User: What surface does this nanobody cover on its target, the UPF0113 domain-containing protein from Thermogladius?

Target: MREKRKIKFYNGPAPRDYVAELLRYFSEAFGVEASEFFNPNRLEETCFGVVCVLYEGRAPSPRAVFSGNAVAVVVKGHVVLTPVLYEKVFGRLGLVAAVKASEQGVKAFLYGKDLLLESVLEIYPPVDSYVAVVDSVDGLVVGVARWDSGSRVFRNIFDIGLYLRGFG

Starting nanobody: DVQLVESGGGLVQAGGSLGLSCAASGTDSSFNIIGWYRQAPGKQREMVATSASNLPAKYADSAKGRFTISRDNAKNTVYLQMNSLKPEDTAVYYCNYESFRRGARPKDYWGQGTQVTVSS

Advisor: It covers the target's strand from Leu121 to Tyr124, the following loop through Asp128, and a patch including Leu117, Trp147, Ser149 and Arg152. CDR3 pairs with the strand, CDR1 and CDR2 meet the loop, and framework residues reach Ser149 and Arg152. Numbering is sequential along each chain. All structures and binding outcomes here are computed, not measured.

User: How does N96Y/P106M/D108Y rate: helpful, harmful or neutral?

Advisor: Very harmful, by prediction. In the starting nanobody, Pro106 rests against target Leu117, Val120 and Ile123, Asp108 forms a salt bridge with target Arg152, and Asn96 only grazes that arginine. The variant has no reliable pose, and no single substitution can be blamed. The starting design remains the parent.

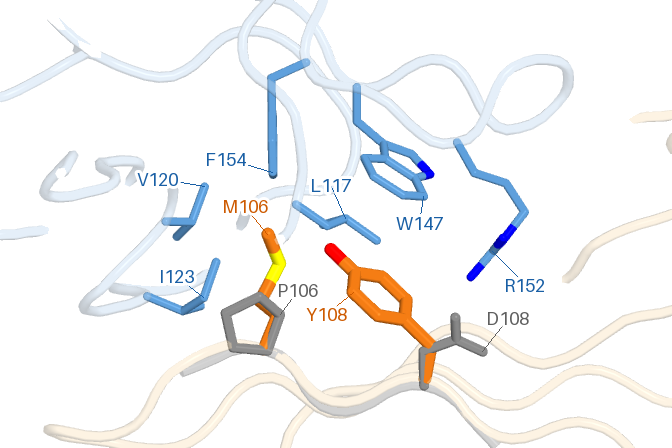
P106M/D108Y overlaid near target Leu117, Val120 and Arg152, with old side chains gray, new ones orange and target residues blue. Throughout, dashed lines are the polar contacts of just the one model drawn; the description keeps to bonds found in a majority of the models.

User: Is predicted binding lower or higher after F31M/E98Y/R101Y?

Advisor: Much lower. The parent's Phe31 lies along the target loop from Pro125 to Asp128, its Glu98 meets target Trp147 and pairs with Arg152, and its Arg101 hardly reaches target Ile123. Losing the ring or the salt bridge may matter, but the variant cannot be placed with confidence.

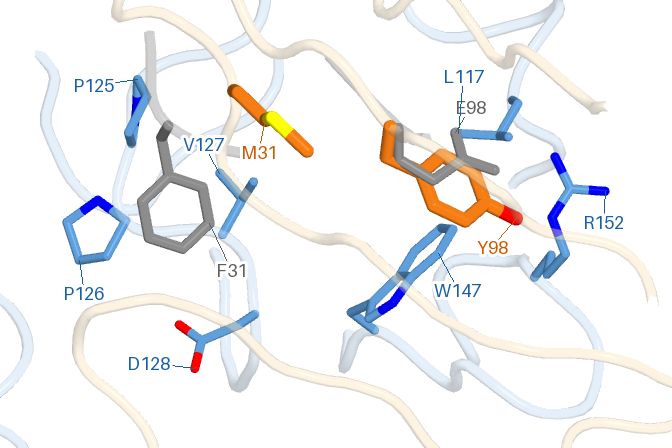
F31M/E98Y overlaid near target Pro125 to Asp128, Trp147 and Arg152.

User: If we make A52Y/L55S/R102V, do we lose affinity?

Advisor: Yes, predicted affinity falls sharply. Binder Ala52 and Leu55 originally touch target Asp128, while Arg102 lies against target Tyr124 and Pro125 and hydrogen bonds to the Leu95 backbone. Valine's side chain cannot make that bond, though without a dependable pose the three effects stay tangled.

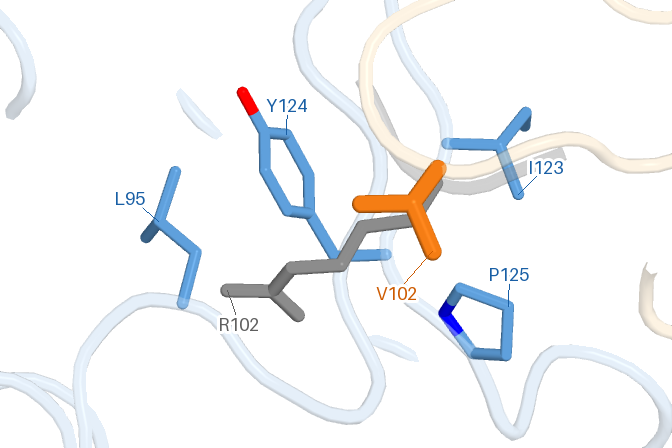
R102V beside target Leu95, Tyr124 and Pro125.

User: Does F31Y/L55G/A104S help, hurt or do neither?

Advisor: It helps predicted binding and becomes the parent. Binder Tyr31 keeps phenylalanine's loop contacts and adds hydrogen bonds to target Asp128 and its backbone. Binder Gly55 only brushes that aspartate, and Ser104 retains the backbone pairing with target Ile123. The tyrosine hydroxyl plausibly suits this polar spot, but the round does not isolate it.

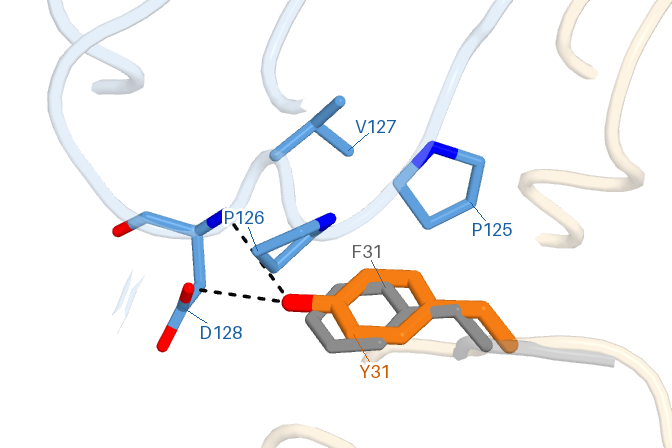
F31Y beside target Pro125, Pro126, Val127 and Asp128.

User: Is modelled binding lower or higher with R102P?

Advisor: Far lower. Binder residue 102 leaves target Leu95, Tyr124 and Pro125 for the stretch from Val120 to Ile123. The pose shifts, separating binder Ile33 from target Trp147 and breaking binder Tyr37's bond to target Ser149. Proline lacks arginine's reach and may also distort CDR3.

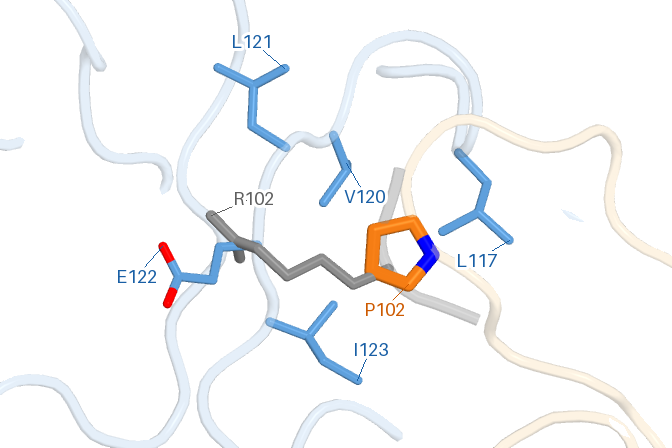
R102P in overlay, with target Val120 to Ile123.

User: Would R105M cost affinity?

Advisor: No, predicted affinity is kept, and the parent stays. Binder Arg105 hydrogen bonds to the backbones of target Glu118 and Leu121. Methionine loses those bonds but still leans on Leu121, suggesting that the positive charge is dispensable here.

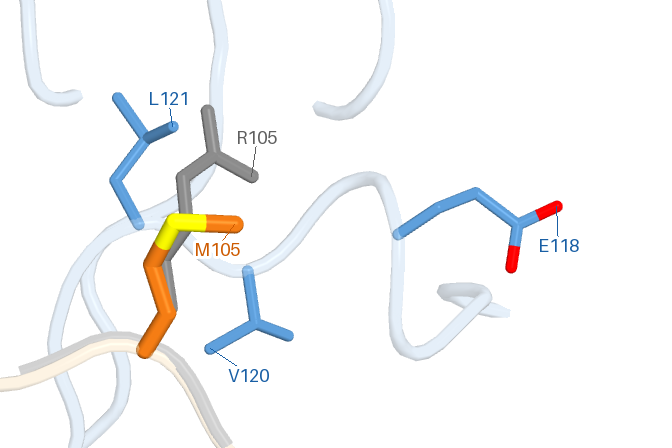
R105M beside target Glu118, Val120 and Leu121.

User: How would you rate R102I?

Advisor: It hurts badly in the prediction, leaving no trustworthy pose. Isoleucine is branched near the backbone and has no side-chain donor, so it probably cannot span target Tyr124 and Pro125 and bond to Leu95 as the parent's arginine does.

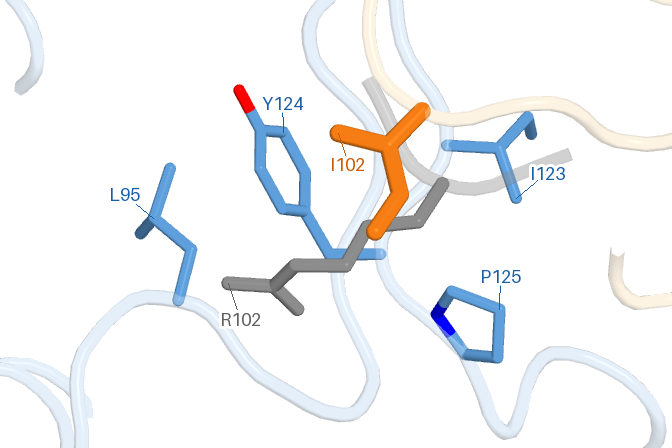
R102I beside target Leu95, Tyr124 and Pro125.

User: Does E98L lower or raise binding?

Advisor: It raises predicted binding, and Leu98 joins the parent. The binder gives up Glu98's salt bridge to target Arg152, while leucine keeps contact with target Trp147 and adds Leu117. Binder Tyr37 and Asn96 now hydrogen bond to that arginine, though Tyr31 loses some loop contacts. Better nonpolar packing, with new partners for the arginine, may explain the gain.

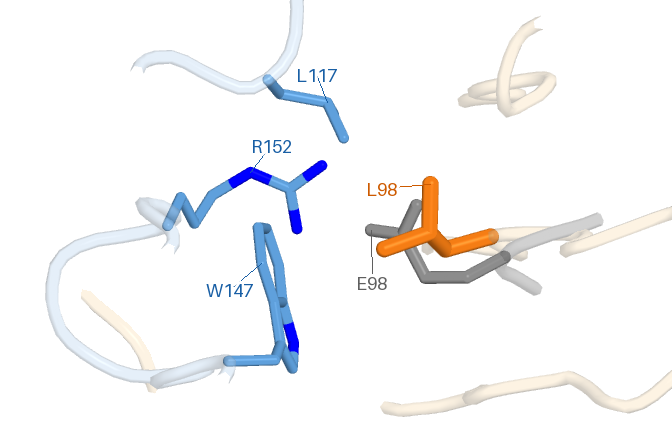
E98L among target Leu117, Trp147 and Arg152.

User: Do we lose affinity with L98D/S104T/R105P?

Advisor: No, it is expected to hold about level, so the parent stands. Binder Asp98 trades leucine's packing for a salt bridge to target Arg152. Binder Thr104 keeps the backbone bond to target Ile123, and Pro105, lacking an amide hydrogen, touches target Leu121 without bonding to it. In this combination, at least, position 98 need not be nonpolar.

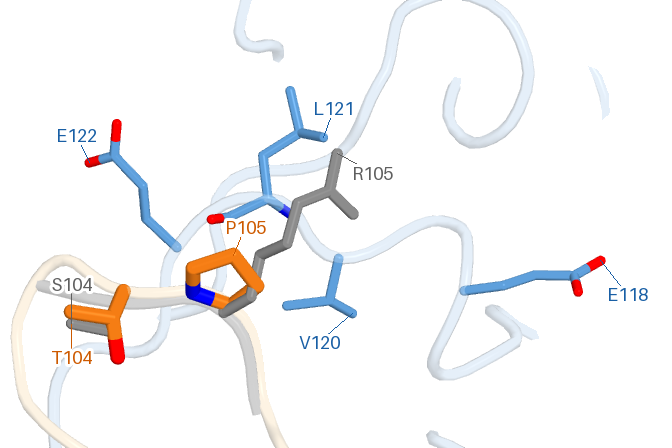
S104T/R105P beside target Glu118 and Val120 to Glu122.

User: Is L98I helpful, harmful or neutral?

Advisor: Neutral, as modelled, and leucine stays. Either isomer sits against target Leu117 and Trp147. Binder Phe100 gains contact with target Trp147 and Phe154, while binder Arg102 loses its bond to target Leu95. These changes may offset each other, and that bond alone appears not to be essential.

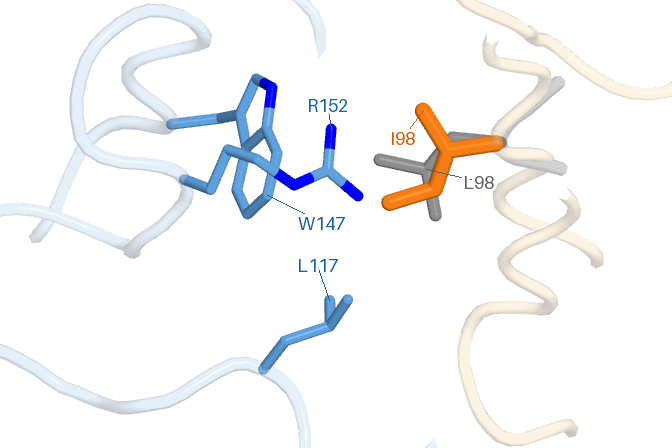
L98I among target Leu117, Trp147 and Arg152.

User: Is binding lower or higher after D108Y alone?

Advisor: Much lower, by prediction, with no convincing pose. The parent's Asp108 touches target Leu117 and forms a salt bridge with Arg152. Tyrosine removes the charge and adds bulk, either of which could be responsible. This substitution may also have contributed to the first round's loss.

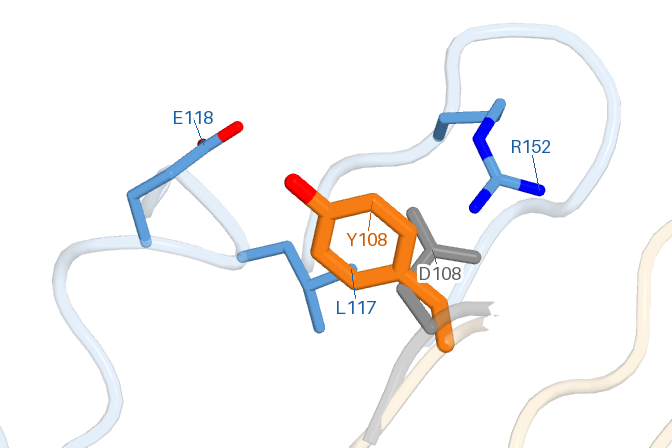
D108Y overlaid near target Leu117, Glu118 and Arg152.

User: If we make Y31K/L98R/G103E, does affinity drop?

Advisor: Yes, computed affinity drops steeply, and the nanobody sits differently. Binder residue 31 moves from target Val127 and Asp128 to Pro126, and Arg98 finds no stable partner to replace leucine's. Binder Gly103's backbone bond to target Ile123 is gone, with Glu103 merely skimming target Arg92 and Leu93. The new charges may disrupt packing and strand pairing, but their separate effects are unknown.

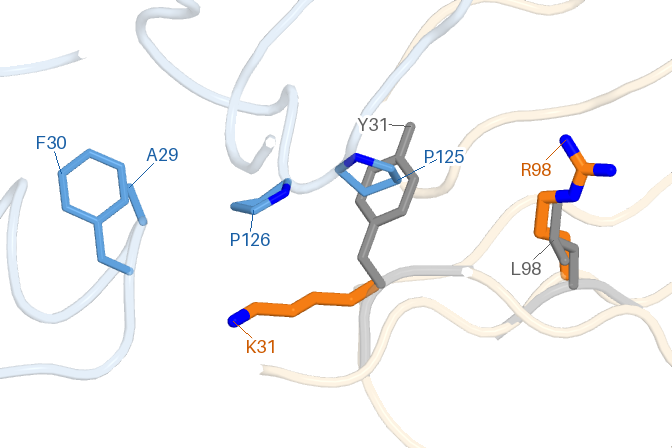
Y31K/L98R in overlay, with target Ala29, Phe30, Pro125 and Pro126.

User: What is the verdict on R102Y?

Advisor: Neutral in the prediction, so the parent keeps arginine. Tyrosine likewise lies against target Tyr124 and Pro125 and hydrogen bonds to the Leu95 backbone. Set beside proline and isoleucine, this suggests that length and a polar tip matter more than charge.

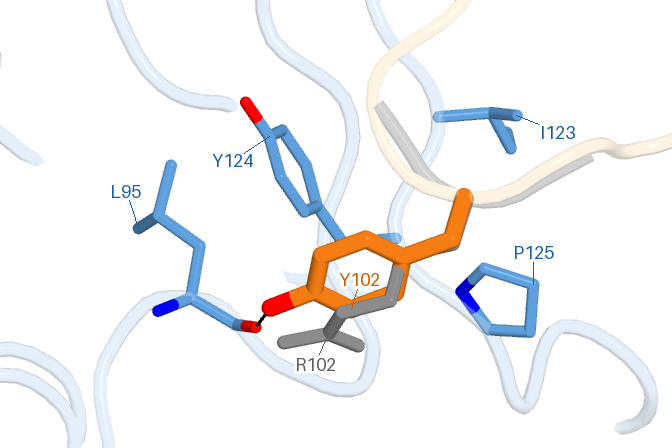
R102Y beside target Leu95, Tyr124 and Pro125.

User: Does binding come out lower or higher with F100Y?

Advisor: Lower, as predicted. Binder Phe100 nestles against target Ile123 and Val127, and tyrosine keeps both while adding Pro125. The contacts do not explain the loss, although a hydroxyl may be costly in such nonpolar surroundings.

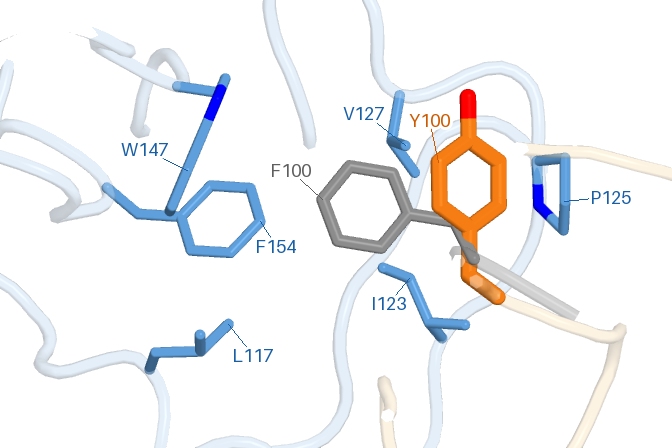
F100Y among target Ile123, Pro125, Val127 and Trp147.

User: Does D108T give up affinity?

Advisor: Yes, a great deal in the model. The pose changes, and binder residue 108 leaves target Leu117 and Arg152 for Pro125 and Pro126. Since small threonine and bulky tyrosine both fare poorly, the missing salt bridge is a likelier cause than size.

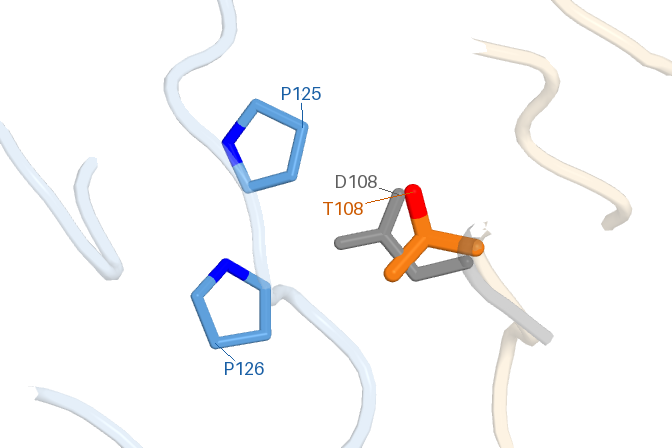
D108T in overlay, with target Pro125 and Pro126.

User: Does N54K help, hurt or leave things level?

Advisor: Predicted binding stays level, and the parent is unchanged. Binder Asn54 scarcely reaches target Asp128, and lysine makes no lasting contact, as suits a peripheral position. Binder Phe100 and Pro106 gain some packing without evident benefit.

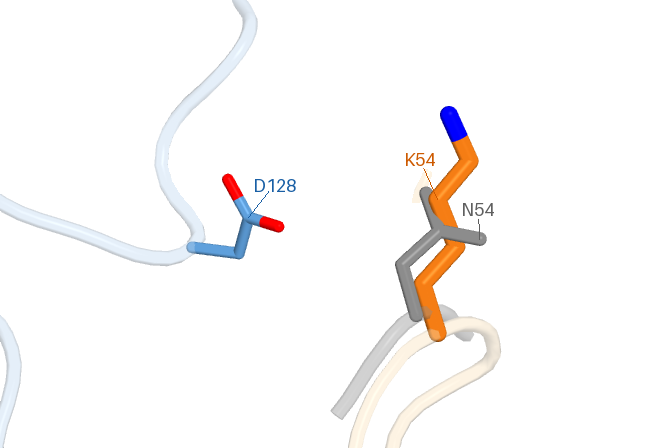
N54K with target Asp128.

User: Which design is best overall, and what does this target want from a binder?

Advisor: The best carries F31Y/L55G/E98L/A104S. It is predicted to bind far better than the start, with a confidently modelled interface.

Its sequence: DVQLVESGGGLVQAGGSLGLSCAASGTDSSYNIIGWYRQAPGKQREMVATSASNGPAKYADSAKGRFTISRDNAKNTVYLQMNSLKPEDTAVYYCNYLSFRRGSRPKDYWGQGTQVTVSS

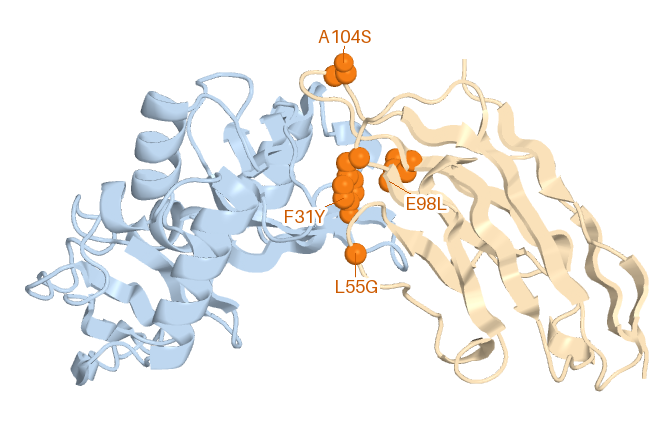
The whole final complex, with the target pale blue, the binder pale orange and side chains that differ from the start as orange spheres.

The predictions favor a CDR3 whose residues 103 to 105 run along target Leu121 to Ile123, pairing through the backbone. Glycine is the safer choice at binder position 103, while 104 and 105 tolerate some variety. Around that strand, the binder does best with Asp108 facing target Arg152, a long, polar-tipped arginine or tyrosine at 102, and phenylalanine at 100 against target Ile123 and Val127.

Leucine or isoleucine at binder position 98 suits target Leu117 and Trp147, though aspartate is tolerated in one combination. Binder Tyr31 covers target Val127 and Asp128, with its benefit seen only alongside other substitutions. Binder Tyr37, Asn96 and Trp110 also surround target Arg152, but their individual importance is untested.

The predictions argue against removing the binder's charge at 108, placing proline or isoleucine at 102, adding a hydroxyl at 100, or introducing charges at 31, 98 and 103 together.